Nanobody recognition of AmmeMemoRadiSam system protein A

The target is a bacterial protein, AmmeMemoRadiSam system protein A, or possibly one domain of it.

Target sequence: MNYSKAEKELLLRLARSTIEAHLKGQTPPDPPDPPPALSEPRGVFVSLHRQGRLRGCIGYLEPIKPLLAAVQEMAAAAAFRDPRFPPVRPEELADLHLEISVLSPMQRIFKVEEIEVGKHGLYIERGLARGLLLPQVATQYGWDRLTFLEQTCLKAGMPPDAWKDPDTRIYVFTAEVFTDEPEKPESLTQEPKAP

Starting nanobody: EVQLVESGGGLVRAGGSLRLSCAASLRGYTFDTALVGWFRQDPGKEREFVAAIRWINGYTSYPDSVKGRFTISKDNARNAVYLQMNNLKPEDTAVYYCAVSLDFVIGKSPPIYWGQGTQVTVSS

Predicted structure:
């Protein structure tokens, strides 16, 4: 995935306009004649920050709907339905900074050597337990491959050595991350601490 | 809003079969990203994972204790999940719970929603 500057800007404007429309009780906008790449199904997370702190972050892991529609839905979810935060208020809008993370399709791996720190994010599941860490988390904290795996297990609510269990499924993905924030992005898109 | 209702439990002799059903209602959520499954629990013990199915692609998983005897399946039209239990043993006696894990809130494990449970008793 390599989105152009114009495509990234369109997605960021769409996310913001969706939040604005919701606050005004209006129908979210439909972008006219969007670039074809933005109609491809993708997993996506929309992150909101305010005053340098996380304000909301919701996403689809699976590529179940076109990227444009997923961004609209996840922007509204991050602003109004993240259970960790009260709904965004109109007075917050001017201070709100948006980050969009577009995920490649998950690819299952069978050897931990297939993990490339700095390129890959991790998704891990066993039974109904599951956890995900974005690619930038490992580089932000200087983790090697094993630490990245262990931290992803912990994110899923599993023991740090759960990746050794033959019933554990390990997936890699890539993410393209972009923001409307002119300052340094908050380095903690995800917290690496307990799940 | 998430609501799960199990049915199909009961008493069965060892070697027999039983089919559990779970009717799911996900108001405000989609099944497409869901991981749906079954757990079982004896009194005073932790819940034990039994089976899971990933809704979007139908991938299933089982622990060794039930592999080859139990089969999880789904019905998209009815938003239902089934557990076919064959060659039942007294050790399979437990309360069986339907459970679902939905889409992600980044920074935390996705919450698991639970049904009320249905009793399965396997007599010798």
């Amino acid at each position: 995935m390599n989105y152009s500057k114009a495509e990234k800007e369109l997605l960021l404007r769409l996310a913001r306009s969706t939040i604005e429309a919701h606050l005004k009780g209006q129908t979210p906008p439909d972008p006219p004649d969007p670039p074809p790449a933005l109609s491809e199904p993708r997993g996506v997370f929309v992150s909101l920050h305010r005053q340098g702190r996380l304000r909301g972050c919701i996403g689809y892991l699976e590529p179940i709907k076109p990227l444009l529609a997923a961004v609209q839905e996840m922007a509204a979810a991050a602003a109004f339905r993240d259970p960790r935060f009260p709904p965004v208020r109109p007075e917050e809008l001017a201070d709100l900074h948006l980050e969009i993370s577009v995920l490649s399709p998950m690819q299952r791996i069978f050897k931990v050597e297939e993990i490339e720190v700095g390129k890959h994010g991790l998704y891990i599941e066993r039974g109904l337990a599951r956890g995900l860490l974005l690619p930038q988390v490992a580089t932000q904290y200087g983790w090697d491959r094993l630490t990245f795996l262990e931290q992803t297990c912990l994110k899923a609510g599993m023991p740090p050595d759960a990746w050794k269990d033959p019933d554990t499924r390990i997936y890699v993905f890539t993410a393209e991350v972009f923001t409307d924030e002119p300052e340094k992005p908050e380095s903690l898109t995800q917290e690496p601490k307990a799940p | 809003e998430v609501q799960l209702v199990e049915s199909g439990g009961g008493l069965v002799r060892a070697g027999g079969s039983l089919r559990l059903s779970c009717a799911a209602s996900l108001r405000g959520y989609t099944f497409d990203t869901a991981l749906v499954g079954w757990f079982r629990q004896d009194p005073g013990k932790e819940r034990e994972f039994v089976a899971a199915i990933r809704w979007i692609n139908g991938y299933t998983s089982y622990p060794d204790s039930v592999k080859g005897r139990f089969t999880i399946s789904k019905d998209n039209a009815r938003n239902a999940v089934y557990l076919q239990m064959n060659n039942l043993k007294p050790e399979d006696t437990a309360v069986y719970y339907c459970a679902v894990s939905l889409d992600f809130v980044i920074g935390k494990s996705p919450p698991i929603y639970w049904g009320q449970g249905t009793q399965v008793t396997v007599s010798s």

The site spans strands, loops and neighboring helices, mixing hydrophobic target residues (F45, I58, L61, L128, L132) with charged ones (E62, E125, R130). All three nanobody CDRs reach it. Numbering is sequential along each chain and follows no antibody scheme. Every structure and binding effect here is computed; none is measured. Each design is compared with the reference, the best design up to that point, initially the starting nanobody.

1. The binder with D103->G in CDR3 should bind more avidly than the reference. The aspartate makes no stable contact, the glycine only grazes target R130, and binder L102 loses its backbone hydrogen bond to that arginine. The contacts do not explain the gain, though glycine may let the loop settle more comfortably. The mutation is carried forward.

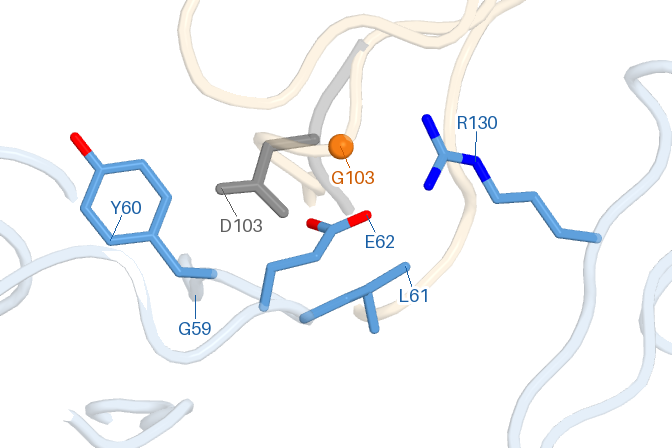
D103->G beside target Y60, E62 and R130, with the old side chain gray, the new one orange and target residues blue. These views use one predicted model apiece and draw its polar contacts as dashes; the text goes by what most predictions agree on, which may be fewer bonds.

2. I'd call F104->W/V105->Y in CDR3 a predicted winner for binding. In the reference, both residues merely brush the target near I58. The tryptophan packs against target I58, Y60, E73, M74, A77 and R81, while the tyrosine rests on F45, L61 and L132 and forms a backbone hydrogen bond with target G59. Larger rings probably cover this partly hydrophobic surface better, although their separate contributions are unknown. Both are kept.

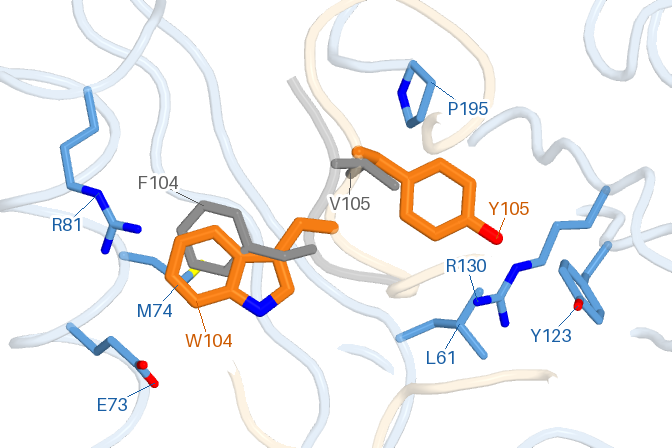
F104->W/V105->Y among target L61, E73, M74, R81 and R130.

3. As a result of L35->Y in CDR1, much predicted affinity is lost. The tyrosine retains leucine's packing on target L128 and R130 and adds a hydrogen bond to E125. However, binder R54 loses its salt bridge to E125, and binder T33 its backbone hydrogen bond to R130. The bulkier ring appears to gain its bond by displacing established partners.

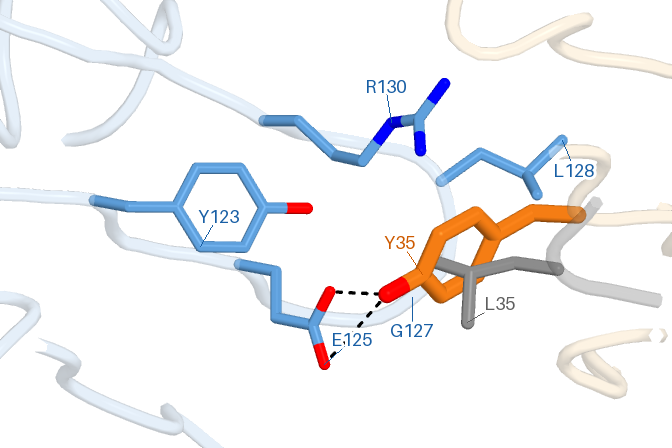
L35->Y with target E125, L128 and R130.

4. Once A99->Y is in CDR3, affinity is expected to be far lower. The alanine lightly touches target L128. The variant cannot be placed on the target with confidence, so its contacts are unknown; a large ring may simply not fit at the base of the loop.

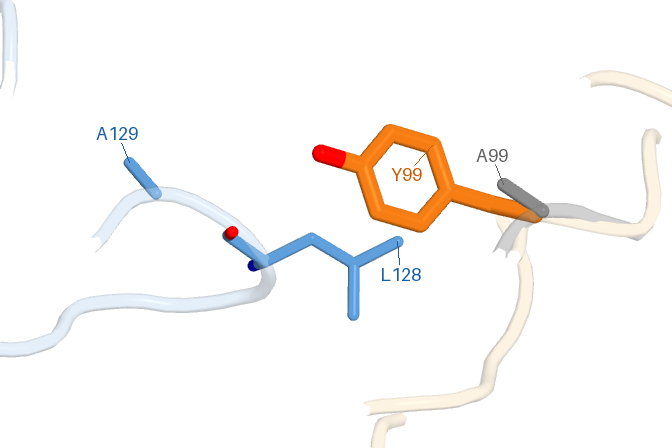
A99->Y near target L128 and A129, with the variant superimposed on the reference pose.

5. The binder with S101->G in CDR3 should bind much less avidly than the reference. Serine hydrogen-bonds to target R130 through both backbone and side chain, whereas glycine keeps only the backbone bond. Binder W104 also slips away from target M74 and A77, suggesting that the small hydroxyl both engages the arginine and steadies the loop.

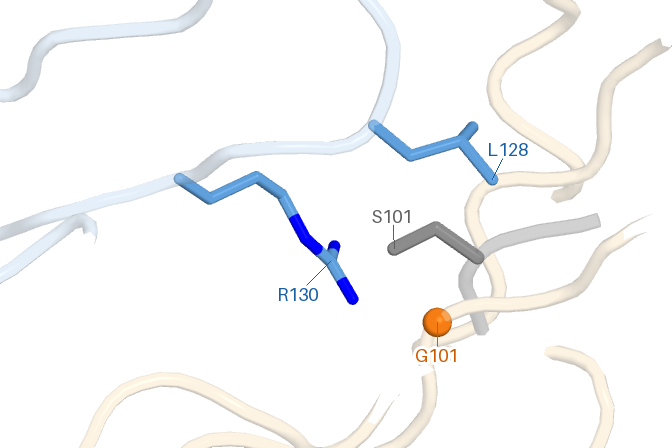
S101->G with target L128 and R130.

6. I'd call I112->G, late in CDR3, a heavy loser for predicted binding. Isoleucine's packing on target L128 disappears, as do hydrogen bonds from binder S109 to the backbone of target R130 and K155. A new backbone bond between binder G107 and target C57 does not compensate. Without a side chain here, the loop may be too loosely supported.

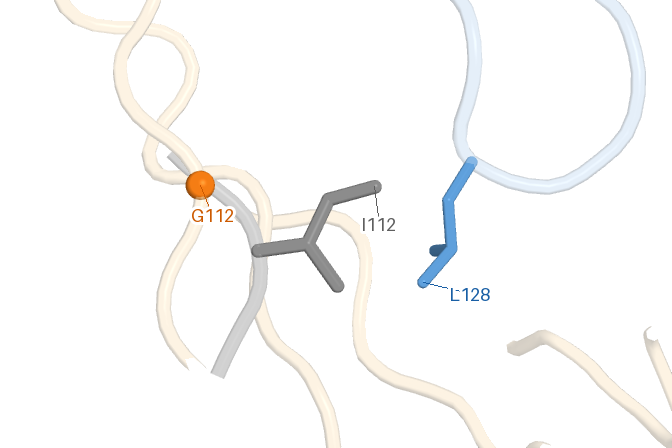
I112->G next to target L128.

7. As a result of D32->S/I106->V, in CDR1 and CDR3 respectively, some computed affinity is lost. Serine touches target I64 as aspartate does. Valine keeps isoleucine's contacts with target I58 and P83 and adds R84. These similar contacts do not account for the decline, and neither mutation can be singled out.

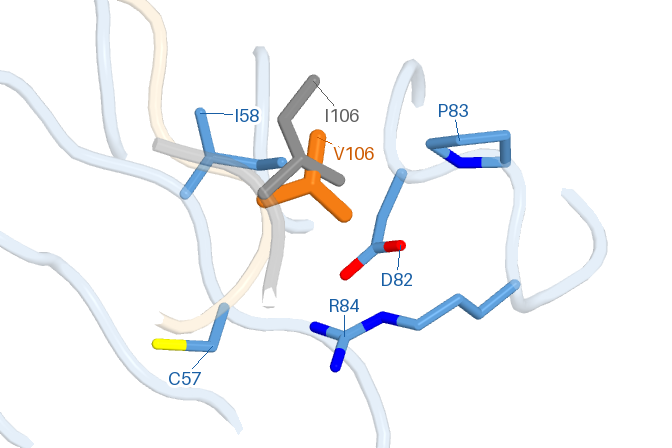
I106->V with target I58, P83 and R84.

8. With I56->L in CDR2, modelled affinity is essentially unchanged. Leucine sits more fully against target I64 than isoleucine does, while binder W104 loses contact with target A77. Either aliphatic shape seems acceptable beside this hydrophobic residue, and the reference keeps isoleucine.

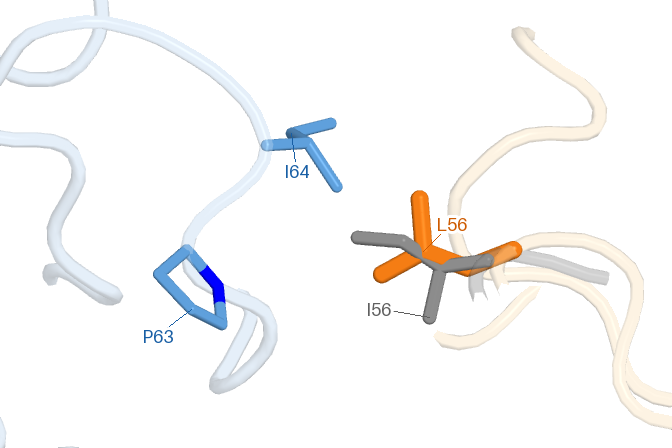
I56->L beside target P63 and I64.

9. The binder with K108->G in CDR3 should bind more avidly than the reference. Lysine has no lasting partner, but glycine forms a backbone hydrogen bond with target L132. Backbone bonds also appear from binder G107 to target C57 and from binder L102 to R130, while binder S109 trades its hydrogen bonds for packing on target K155. Glycine probably lets the main chain approach the target strands, and it removes a positive charge near K155. This design becomes the reference.

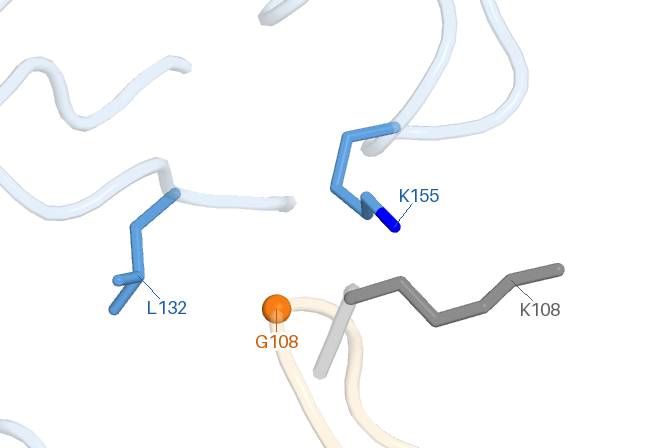
K108->G near target L132 and K155, with the previous binder superimposed on the new pose.

10. I'd call I106->K a loser for predicted binding. Lysine still lies on target I58 and P83 but gives up R84, and backbone bonds from binder G28, L102 and G107 to target R81, R130 and C57 vanish. A flexible cation is plausibly a poor substitute for isoleucine on a hydrophobic patch flanked by arginines.

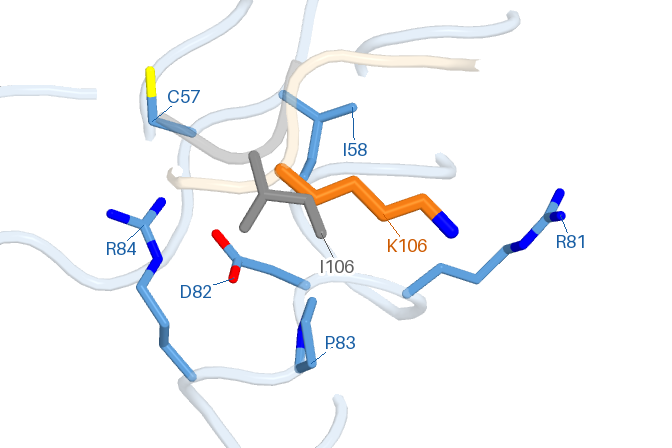
I106->K with target I58, R81, P83 and R84.

11. As a result of Y59->K/G107->P, in CDR2 and CDR3, predicted affinity falls sharply. The tyrosine packs against and hydrogen-bonds to target R169; lysine finds no steady partner. Proline touches target R84 and P195 but loses glycine's backbone bond to C57. Proline lacks an amide hydrogen and restricts the backbone, which could explain the loss, but this pair does not separate the two effects.

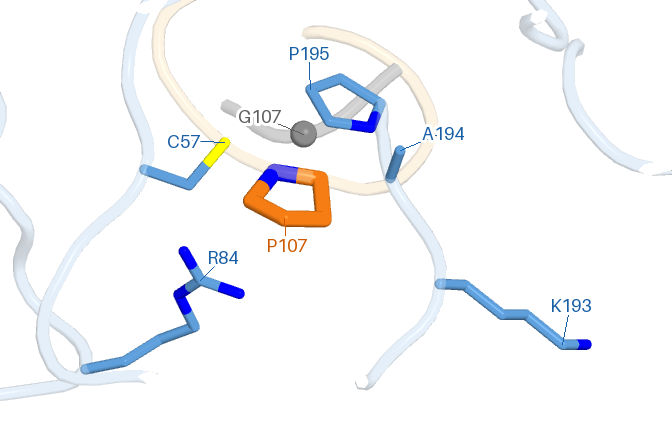
G107->P with target C57, R84 and P195.

12. Once Y59->G is in the sequence, affinity is expected to stay about the same. The tyrosine's contacts with target R169 go, as does the salt bridge from binder R54 to target E62, so these appear dispensable. That points toward proline as the problem in design 11, although lysine near R169 could carry its own penalty. The reference retains tyrosine.

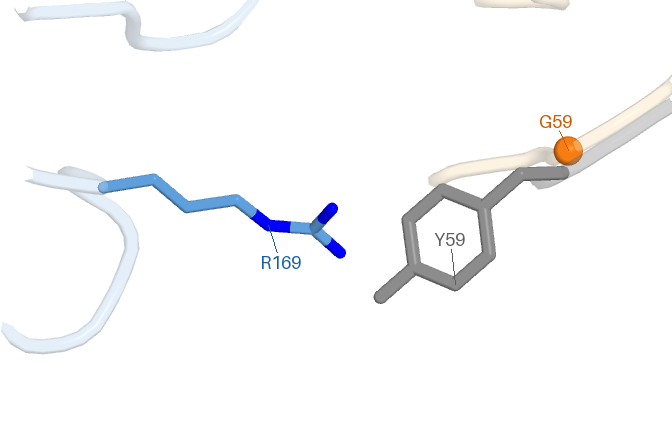
Y59->G beside target R169.

13. The binder with W104->Y/Y105->K should bind far less avidly than the reference. Tyrosine at 104 abandons tryptophan's contacts with target I58, M74, A77 and R81 and moves onto F45, Y60 and L61, partly where binder Y105 sat. Lysine at 105 holds no stable contact, and binder G108 loses its bond to target L132. One ring apparently cannot do the work of the aromatic pair.

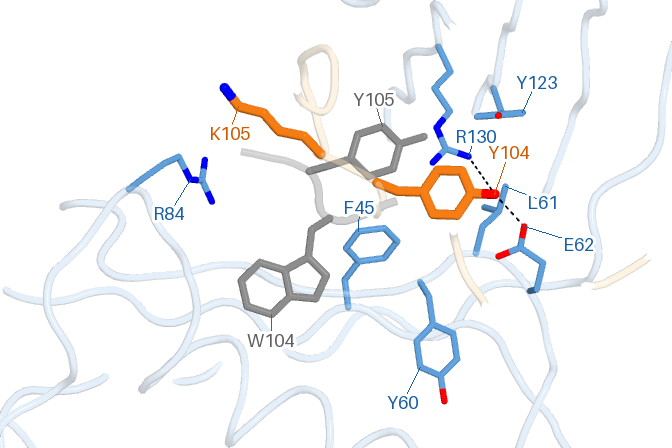
W104->Y/Y105->K near target F45, Y60 and L61, with the previous binder superimposed on the new pose.

14. I'd call L35->V/G103->D a predicted loser for binding. Valine preserves leucine's contacts with target L128 and R130. Aspartate packs on target Y60, where glycine only skims the stretch from G59 to E62, along with R130. Restoring a carboxylate near target E62 may be unfavorable, in keeping with design 1, but the shorter valine could also contribute.

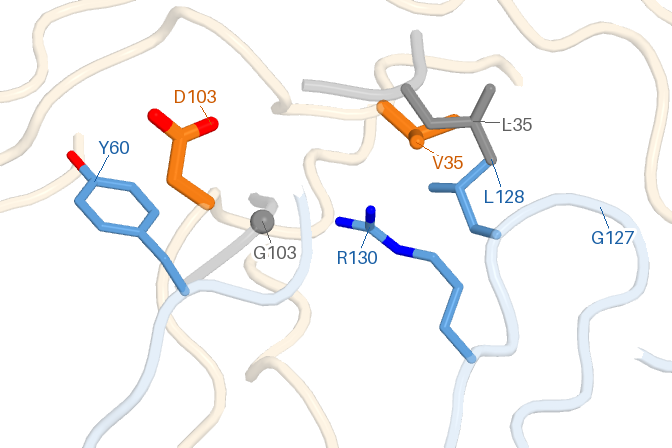
L35->V/G103->D with target Y60, L128 and R130.

15. As a result of I112->V, computed affinity is neither appreciably gained nor lost, and isoleucine stays. Its now marginal contact with target L128 disappears with valine. Since glycine fares so poorly in design 6, a branched side chain here may matter more for supporting the loop than for touching the target.

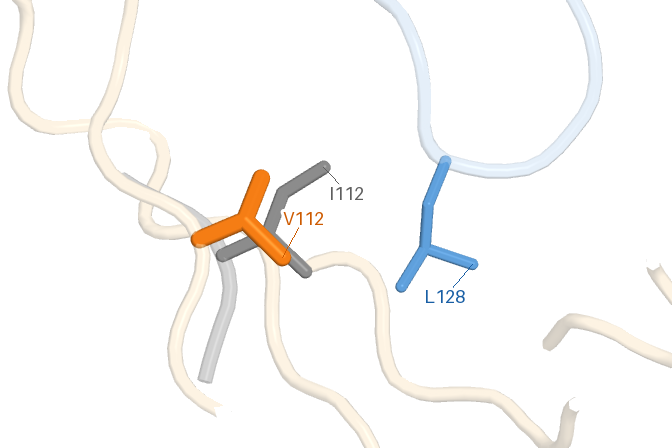
I112->V next to target L128.

16. Once S109->A is in CDR3, predicted affinity is about the same. Alanine packs against target K155 just as serine does, so the hydroxyl seems unnecessary in this arrangement. The reference is unchanged.

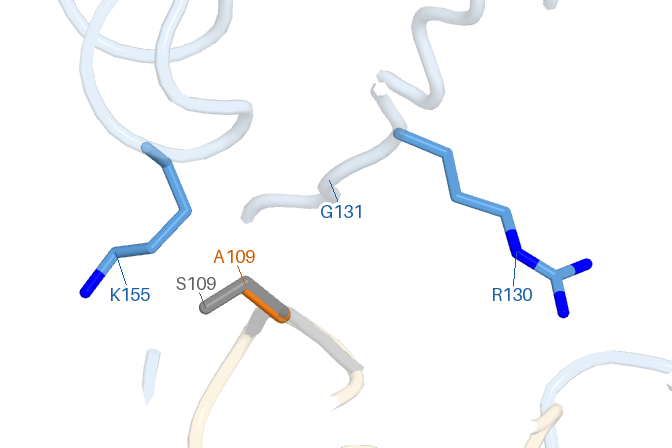
S109->A with target R130, G131 and K155.

17. The binder with V100->S/I112->W in CDR3 should bind much less avidly than the reference. Serine loses valine's slight contact with target L128, while tryptophan packs there more fully than isoleucine. Elsewhere, binder L35 and L102 lose contacts with target R130, and framework F49 leaves target G127. Added bulk, lost hydrophobic support or both may disturb the base of the loop.

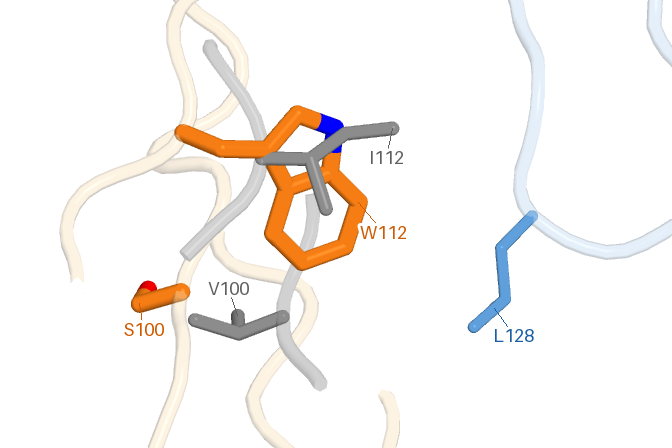
V100->S/I112->W around target L128.

18. I'd call G108->R a loser for predicted binding. Arginine only grazes target K155, and the backbone bonds from position 108 to target L132 and from binder L102 to R130 are lost. Like the original lysine, this long, positive side chain seems to keep the main chain from approaching closely.

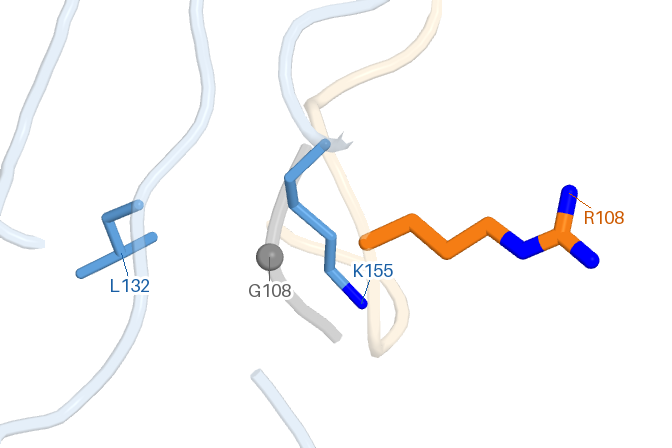
G108->R near target L132 and K155.

The best design overall is design 9, carrying D103->G/F104->W/V105->Y/K108->G. It is predicted to bind far better than the starting nanobody, and its interface is modelled with confidence.

Final nanobody: EVQLVESGGGLVRAGGSLRLSCAASLRGYTFDTALVGWFRQDPGKEREFVAAIRWINGYTSYPDSVKGRFTISKDNARNAVYLQMNNLKPEDTAVYYCAVSLGWYIGGSPPIYWGQGTQVTVSS

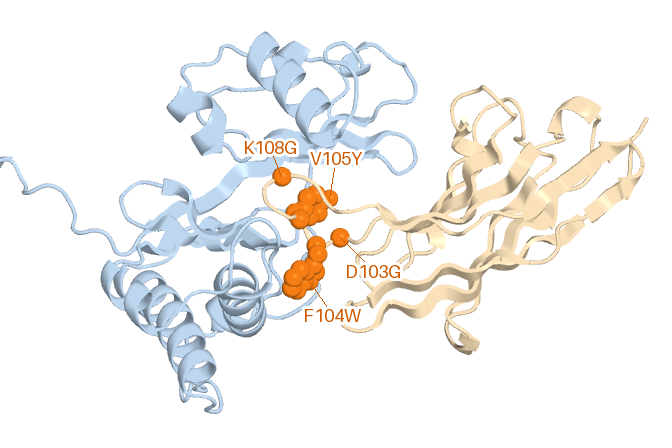
The whole final complex, with the target pale blue, the binder pale orange and side chains that differ from the start as orange spheres.

The predictions favor a CDR3 that combines broad hydrophobic packing with close backbone contact. Binder W104 covers target I58, M74, A77 and R81; Y105 covers F45, L61 and L132; and I106 supplies an aliphatic group against I58, P83 and R84. Glycine is preferred at binder position 103 and at 107 and 108, where the main chain bonds to target C57 and L132. Around target L128 and R130, the models favor modest binder side chains: leucine at 35, alanine at 99, serine with its hydroxyl at 101, and isoleucine or valine at 112. Binder positions 56, 59 and 109 tolerate leucine, glycine and alanine, respectively.

The predictions argue against tyrosine at binder positions 35 and 99, glycine at 101 and 112, and long, positive side chains at 106 and 108. Lysine at 105, proline at 107 and tryptophan at 112 are also suspect, though each appears only alongside another mutation.